# Side-chain replacements in a nanobody designed against peptidase S14

The target is peptidase S14 from Alphaproteobacteria.

Target sequence: MAADSLQNLSVPTIPPELATPNVRLHGEVNDDMLAVWLDQTARLSAEAGPIVLELSTTGGDAEIGRRIADDVRLLRQAGRTARFFGKTMIYSAGATIMGGFLKSDRWLSRDAVVMVHGRKLAKCLNFDGALRAERPGVEALLAEIDDGIRIERVEFGKFIEGSDVTLDEIDRQTVGNWYITAGEALKRGLIAGIV

Starting nanobody, numbered sequentially: QVQLVESGGGLVQPGGSLRLSCAASGITYEVLYMGWYRQAPGKQRELVARSFAGGGTDYADSVKGRFTISRDNDKSTVYLQMNSLKPEDTAVYYCNIMLEDPATLEFEESWGQGTQVTVSS

The two are predicted to dock like this:
């Protein structure tokens, strides 16, 4: 009944290549995922049509996420179409990967949730010497924090580009974790459609 | 049931203008977007413009700068102002709405019957 109602009109608004992703990544964003990405993209020919990334992840290494996102940008710069198909969870570094695609190339399954949060750093400092001698370590940490904040702003800009979400809003939303359903992502113009 | 009623199509000379309207009634779910697609004879239906509930818009590259989508804030009505019309804009224009049931997260897409736009000298 519901399925028959949804299929009464055949309208090709969903790219058919989403049914057959040619790059499939799942699990933690780490060196193993990058190795799979590099292997699968290396096997694609220039005549294979669009790159279609299927992704499901709870997140992981932000720098690995940025690396994959930058590879997507370079593929697009070289003339290759790249589409994103997120399923179930697209969390943290996963949202960074998603942000590497144009919003018009982003698709989510209906049950998918995107989670965006601010870039995190976990460090422990131990001071047991003269305070004058400890200062350079604290200054290096501050520089690392400042660079991380700069990178975060760039990645937020990529994620929201073309949407009605502003930098001020994403900054406020990511004080904690910002969970975005597929419907909300579409409503805000962060994606092209839902499957 | 959602019903979409289009108006404003017709015959116009190249360089002319038309304004399409689409009024939605029977909305019981949350509107995610309303928009316009078009289909020329022998071609696939393609996006023209969308107005997202959050305030954003989408345009096909072929219509940017010439077409403007807008919505009535208090009504479920979407408009498409089409300026500088070209023969290649000739098509049936369909109003489209995407809804989400907030209780089940099921999505419902509905279409109007279409209105013909013909641009010829």
């Amino acid at each position: 009944m519901a399925a028959d109602s949804l299929q009464n009109l055949s309208v090709p608004t969903i790219p058919p290549e989403l049914a057959t992703p040619n790059v499939r990544l799942h699990g933690e964003v780490n060196d193993d995922m990058l190795a799979v990405w590099l292997d699968q993209t290396a096997r694609l020919s220039a005549e294979a049509g669009p790159i279609v990334l299927e992704l499901s992840t709870t997140g992981g290494d932000a720098e690995i996420g940025r690396r994959i996102a930058d590879d997507v940008r370079l593929l697009r710069q070289a003339g290759r179409t790249a589409r994103f198909f997120g399923k179930t969870m697209i969390y943290s570094a996963g949202a960074t990967i998603m942000g590497g695609f144009l919003k018009s190339d982003r698709w989510l399954s209906r049950d998918a949730v995107v989670m965006v949060h601010g870039r995190k750093l976990a460090k422990c400092l131990n001071f047991d010497g003269a305070l004058r001698a400890e200062r350079p370590g604290v200054e290096a940490l501050l520089a690392e924090i400042d660079d991380g904040i700069r990178i975060e702003r760039v990645e937020f800009g990529k994620f929201i580009e073309g949407s009605d979400v502003t930098l001020d809003e994403i900054d406020r939303q990511t004080v904690g974790n910002w969970y975005i359903t597929a419907g909300e992502a579409l409503k805000r113009g962060l994606i092209a459609g839902i499957v | 049931q959602v019903q979409l009623v289009e108006s404003g199509g017709g015959l116009v000379q190249p360089g002319g203008s038309l304004r399409l309207s689409c009024a939605a009634s029977g909305i019981t779910y949350e509107v995610l977007y309303m928009g316009w697609y078009r289909q020329a004879p022998g071609k696939q239906r393609e996006l023209v413009a969308r107005s997202f509930a959050g305030g954003g818009t989408d345009y096909a590259d072929s219509v940017k700068g010439r077409f403007t989508i807008s919505r009535d804030n208090d009504k479920s009505t979407v408009y498409l102002q089409m300026n500088s019309l070209k023969p290649e804009d000739t098509a049936v224009y369909y109003c489209n709405i995407m809804l989400e049931d907030p209780a089940t997260l099921e999505f419902e897409e509905s279409w109007g019957q279409g209105t013909q736009v013909t641009v010829s000298s």

All structures and outcomes come from computational prediction, so real binding may differ.

## CDR2 and the surrounding interface

The first candidate combines F52S and G55K, and the result is much poorer predicted binding. In the starting binder, Phe52 rests against target Leu186 and Gly189, and the Gly55 backbone hydrogen-bonds to target Asp164. The candidate has no reliable pose, and either the lost aromatic ring or the added lysine could be responsible.

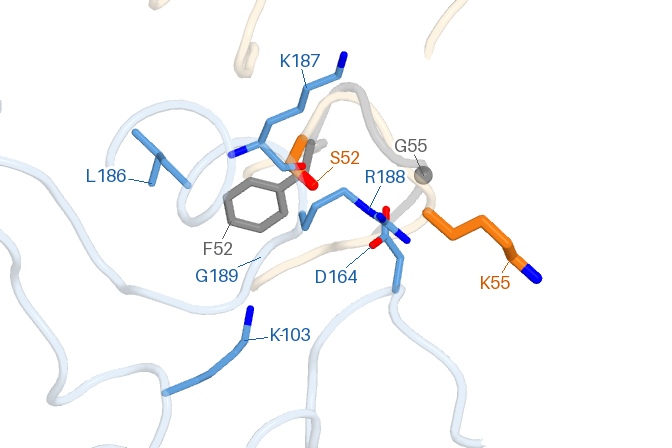
F52S and G55K overlaid on the earlier pose near target Asp164, Leu186 and Gly189, with old side chains gray, new ones orange and target residues blue. Here and below, any dashes link polar atoms that lie close in one sampled model; some don't hold up in repeat predictions, and the text doesn't count them.

Following G56S, predicted affinity increases over the starting design. Binder Gly56 only grazes target Asp164, whereas serine packs against both Ser163 and Asp164. A small polar side chain appears to suit this polar loop, and Ser56 is carried forward.

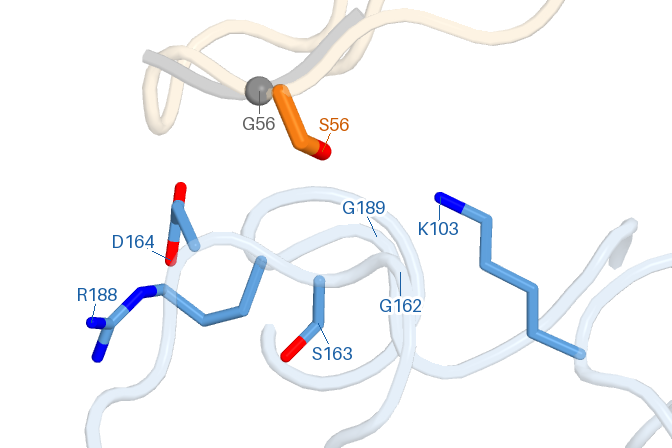
G56S beside target Ser163 and Asp164.

Introducing G54L into the best design so far sharply lowers its predicted affinity. Binder Gly54 forms a main-chain hydrogen bond with the backbone of target Lys187, at the end of a helix. Leucine leaves the binder without a dependable placement, perhaps because this close approach allows no room for a side chain.

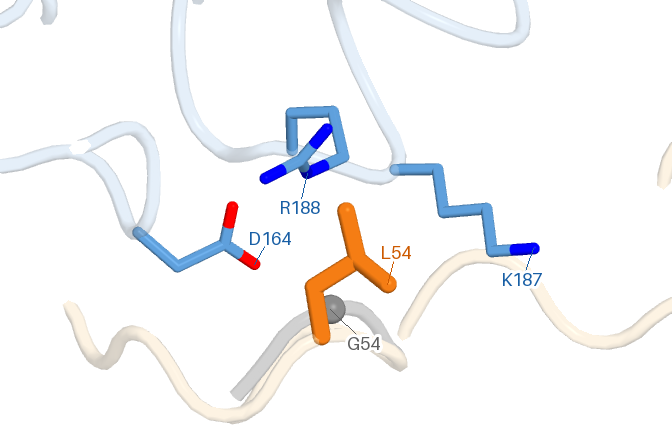
G54L overlaid on the earlier pose near target Lys187 and Arg188.

Pairing G54K with E109L greatly weakens modelled binding. Lysine replaces the same backbone-bonded glycine, while leucine replaces a CDR3 glutamate that only brushes target Thr13. No convincing complex emerges. The effects cannot be separated, although the result is consistent with position 54 needing glycine.

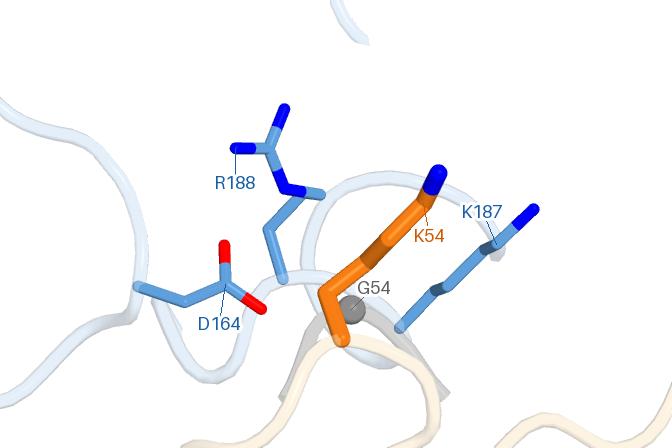
G54K near target Asp164, Lys187 and Arg188.

Judged against the best design so far, S56I confers greatly diminished predicted binding. Where binder Ser56 fits against target Ser163 and Asp164, isoleucine yields no trustworthy pose. Its branched, nonpolar side chain is probably a poor match for that polar surface.

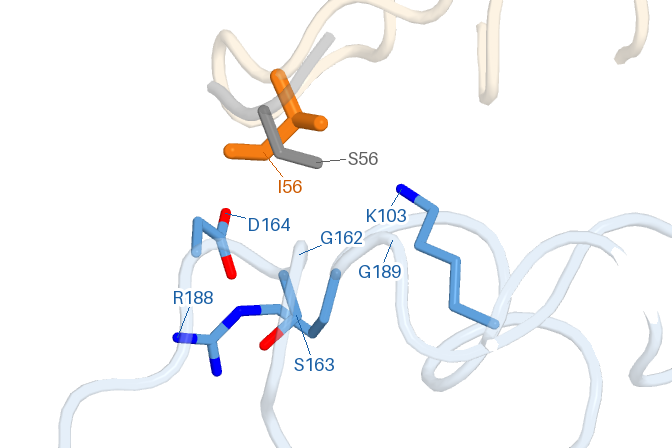
S56I near target Lys103, Ser163 and Asp164.

## Contacts around the Leu186 helix

The L32W replacement in CDR1 is predicted to loosen binding severely. Binder Leu32 makes a hydrophobic contact with target Leu186, but with tryptophan the binder finds no well-defined position. The indole ring is also hydrophobic, so its size or shape is the likelier obstacle.

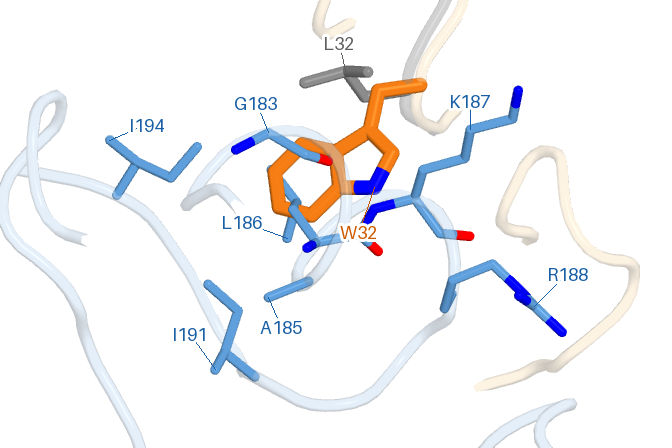
L32W overlaid on the earlier pose near target Gly183, Leu186 and Lys187.

For F52P, the computed outcome is far poorer binding. The binder gives up the ring that covers target Leu186 and Gly189, and its pose becomes uncertain. Proline may also distort CDR2, but missing aromatic packing would account for both this result and the earlier one involving serine.

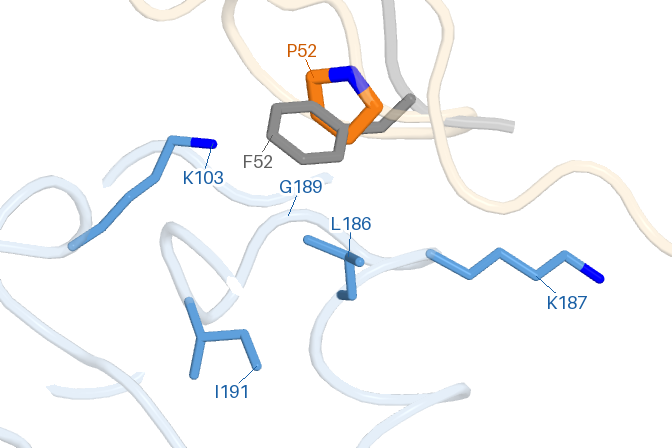
F52P near target Leu186 and Gly189.

After G55A, expected affinity falls steeply. Binder Gly55 reaches target Asp164 through its backbone, yet adding just a methyl group leaves no credible pose. Glycine may permit a tight CDR2 turn that other residues resist, which would also fit the result with lysine here.

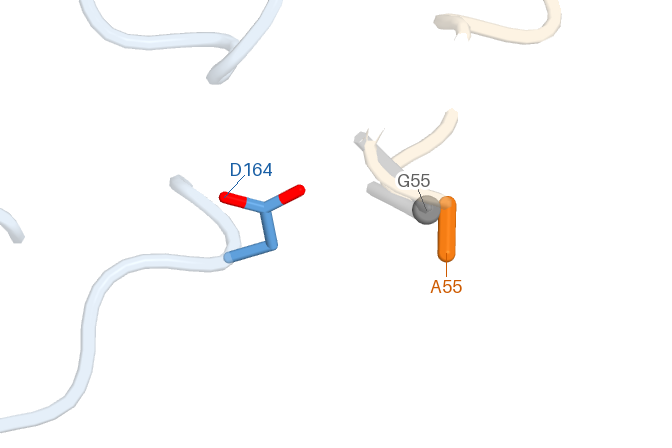
G55A near target Asp164.

Introducing M98L into CDR3 lowers predicted affinity. Methionine and leucine at this binder position each make only marginal contact with target Leu186, so the contacts do not explain the decline.

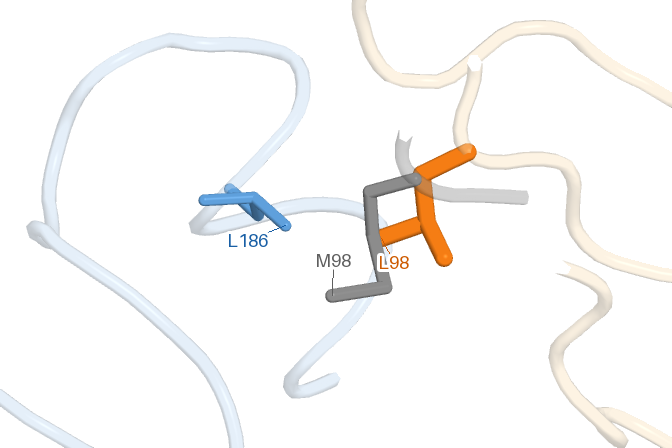
M98L beside target Leu186.

Together, S56R and E109D weaken modelled binding. Binder Ser56 lies against target Ser163 and Asp164. Arginine instead extends along Asp164, Arg188 and Gly189 and hydrogen-bonds to the backbone of Leu186 and Lys187, but it also brings positive charge close to target Lys103. At binder position 109, the shorter aspartate keeps no steady contact, where glutamate grazed target Thr13.

The pose shifts as well. Binder Leu32 and Phe52 gain packing against target Lys187, while Glu30 loses its salt bridge to that lysine, Ala53 loses its contact with it, and Phe52 leaves target Gly189. Repulsion and these losses may outweigh the new bonds, though neither replacement can be blamed alone.

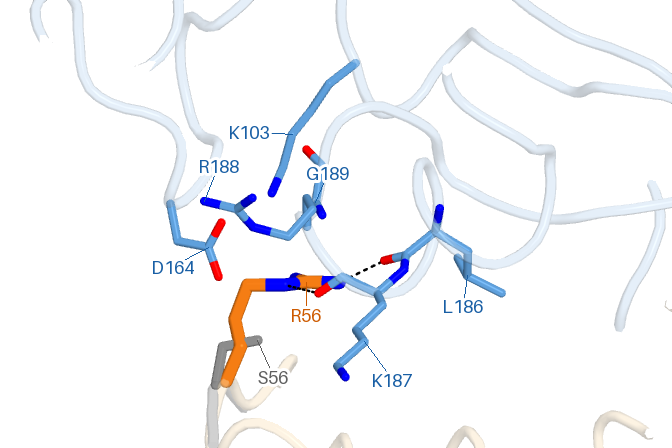
S56R near target Lys103, Asp164 and Leu186 to Gly189, with the old binder overlaid on the new pose.

Judged against the best design so far, Y33R with A53G confers greatly improved predicted binding. Binder Arg33 retains the tyrosine's packing on target Leu186 and adds a hydrogen bond to the Ala192 backbone. Arginine suits such a site because its long stem can lie on a nonpolar surface while its tip donates to a carbonyl. Binder Gly53 exchanges the alanine's packing on target Lys187 for a bond between the two backbones, plausibly because it can approach more closely.

Elsewhere, binder Leu32 gains contact with target Gly183 and Ser56 hydrogen-bonds to target Lys103, while the bond from binder Gly55 to target Asp164 disappears. The two replacements share the credit, and both are carried forward.

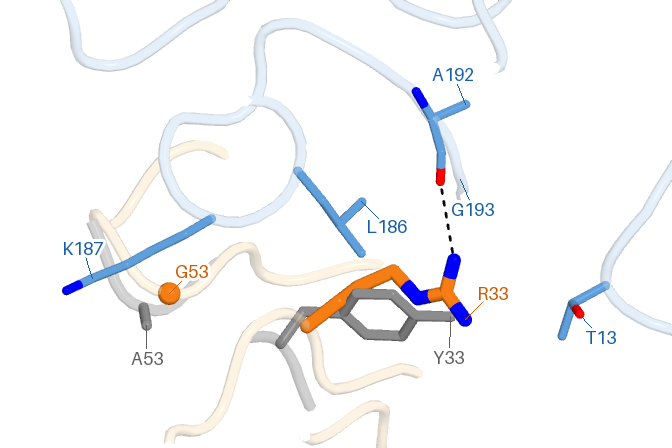
Y33R and A53G beside target Leu186, Lys187 and Ala192.

## CDR1 and CDR3 contacts

Applied to this updated design, E30D is expected to loosen binding drastically. Binder Glu30 packs against target Lys187 and forms a salt bridge with it. Aspartate keeps the charge but gives no reliable pose, suggesting that the extra reach of glutamate matters.

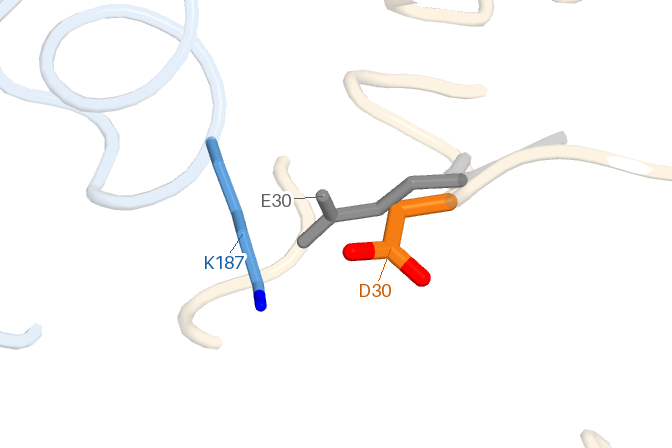
E30D overlaid on the earlier pose near target Lys187.

For L32F with F107L, the prediction is much poorer binding. Binder Leu32 sits on target Gly183 and Leu186, and binder Phe107 spans target Arg110, Gly183 and Ile194. Exchanging the two residue types leaves the complex poorly defined. Crowding at position 32 would echo the tryptophan result, but this candidate does not isolate it.

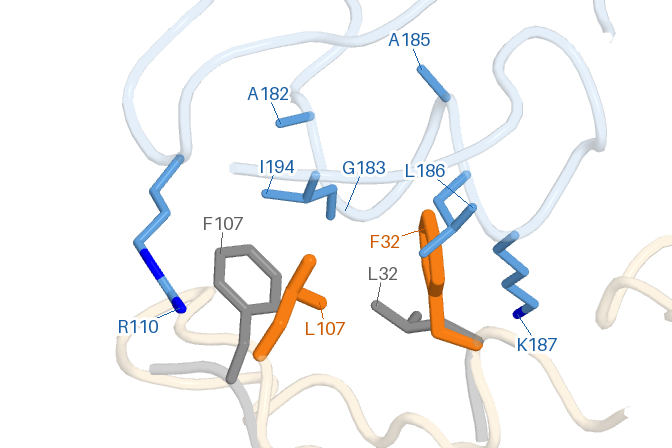
L32F and F107L overlaid on the earlier pose near target Arg110, Gly183, Leu186 and Ile194.

Following E109N, computed affinity decreases. In the best design so far, binder Glu109 packs against target Thr13 and hydrogen-bonds to it, whereas asparagine holds no lasting contact. New packing of binder Met98 on target Ile194 and binder Trp111 on target Leu9 apparently does not compensate. Like aspartate, asparagine may be too short to reach Thr13.

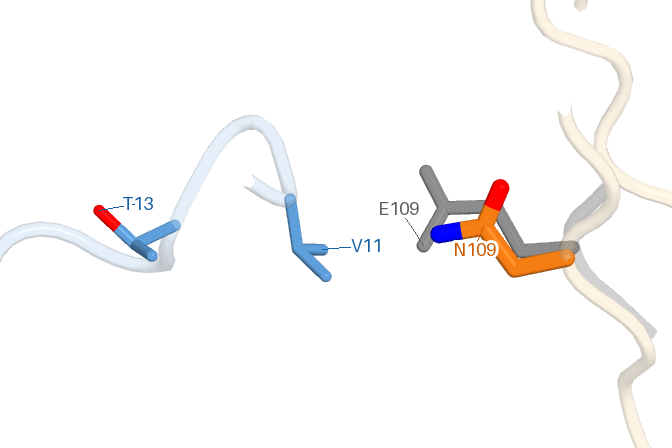
E109N near target Val11 and Thr13.

Introducing F107L alone greatly lowers predicted affinity. Leucine still touches target Arg110 and Ile194 but misses Gly183, which the phenylalanine covers. The pose shifts, and the binder loses both the Ser56 bond to target Lys103 and the Glu109 packing on target Thr13. The broad ring therefore seems to help orient the whole binder, and its removal could suffice to explain the paired result with L32F.

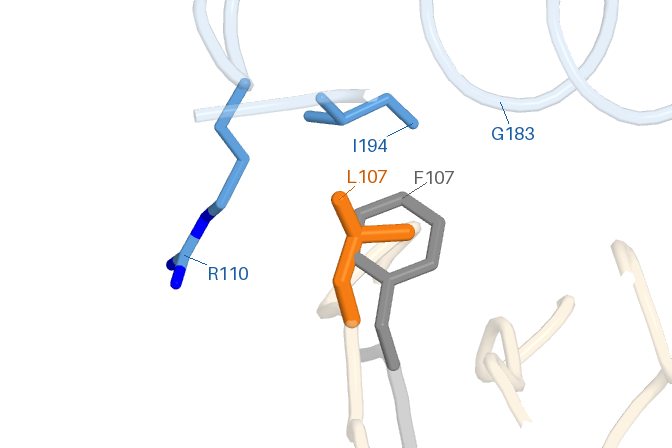
F107L beside target Arg110, Gly183 and Ile194.

## The assembled interface

The best design overall carries Y33R, A53G and G56S. It is predicted to bind far better than the starting nanobody, with moderate confidence in the modelled interface.

Final sequence: QVQLVESGGGLVQPGGSLRLSCAASGITYEVLRMGWYRQAPGKQRELVARSFGGGSTDYADSVKGRFTISRDNDKSTVYLQMNSLKPEDTAVYYCNIMLEDPATLEFEESWGQGTQVTVSS

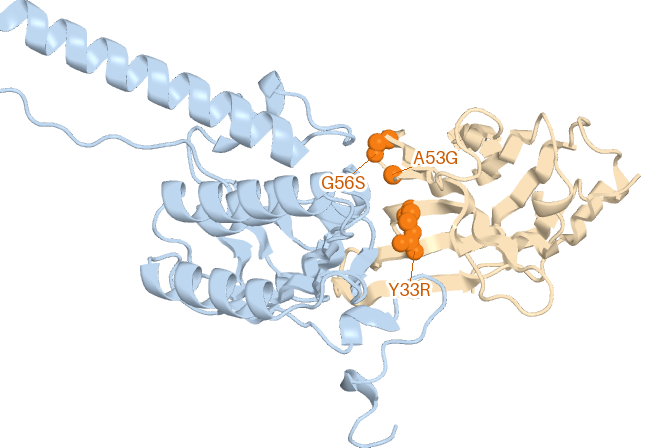
The final complex, with the target pale blue, the binder pale orange and side chains that differ from the start shown as orange spheres.

The predictions favor closely fitted nonpolar packing around target Gly183, Leu186 and Ile194. The binder supplies this with leucine at position 32, methionine at 98 and phenylalanine at 52 and 107. They also favor a compact CDR2, with Gly53 and Gly54 bonding to the target Lys187 backbone, glycine at 55, and a small polar serine at 56 facing target Lys103 and Ser163.

Long polar side chains complete the preferred interface. Binder Glu30 pairs with target Lys187, and binder Glu109 reaches target Thr13 beside framework Tyr37 and Trp111. Binder Arg33, favored in combination with Gly53, joins Arg50 in bonding to the target Ala192 backbone.

The modelled results argue against side chains at binder positions 54 and 55, aromatic bulk at 32, large residues at 56, loss of either phenylalanine ring, and shortening of either glutamate. Even conservative replacements can be costly in these predictions, so length and shape deserve as much attention as charge and hydrophobicity.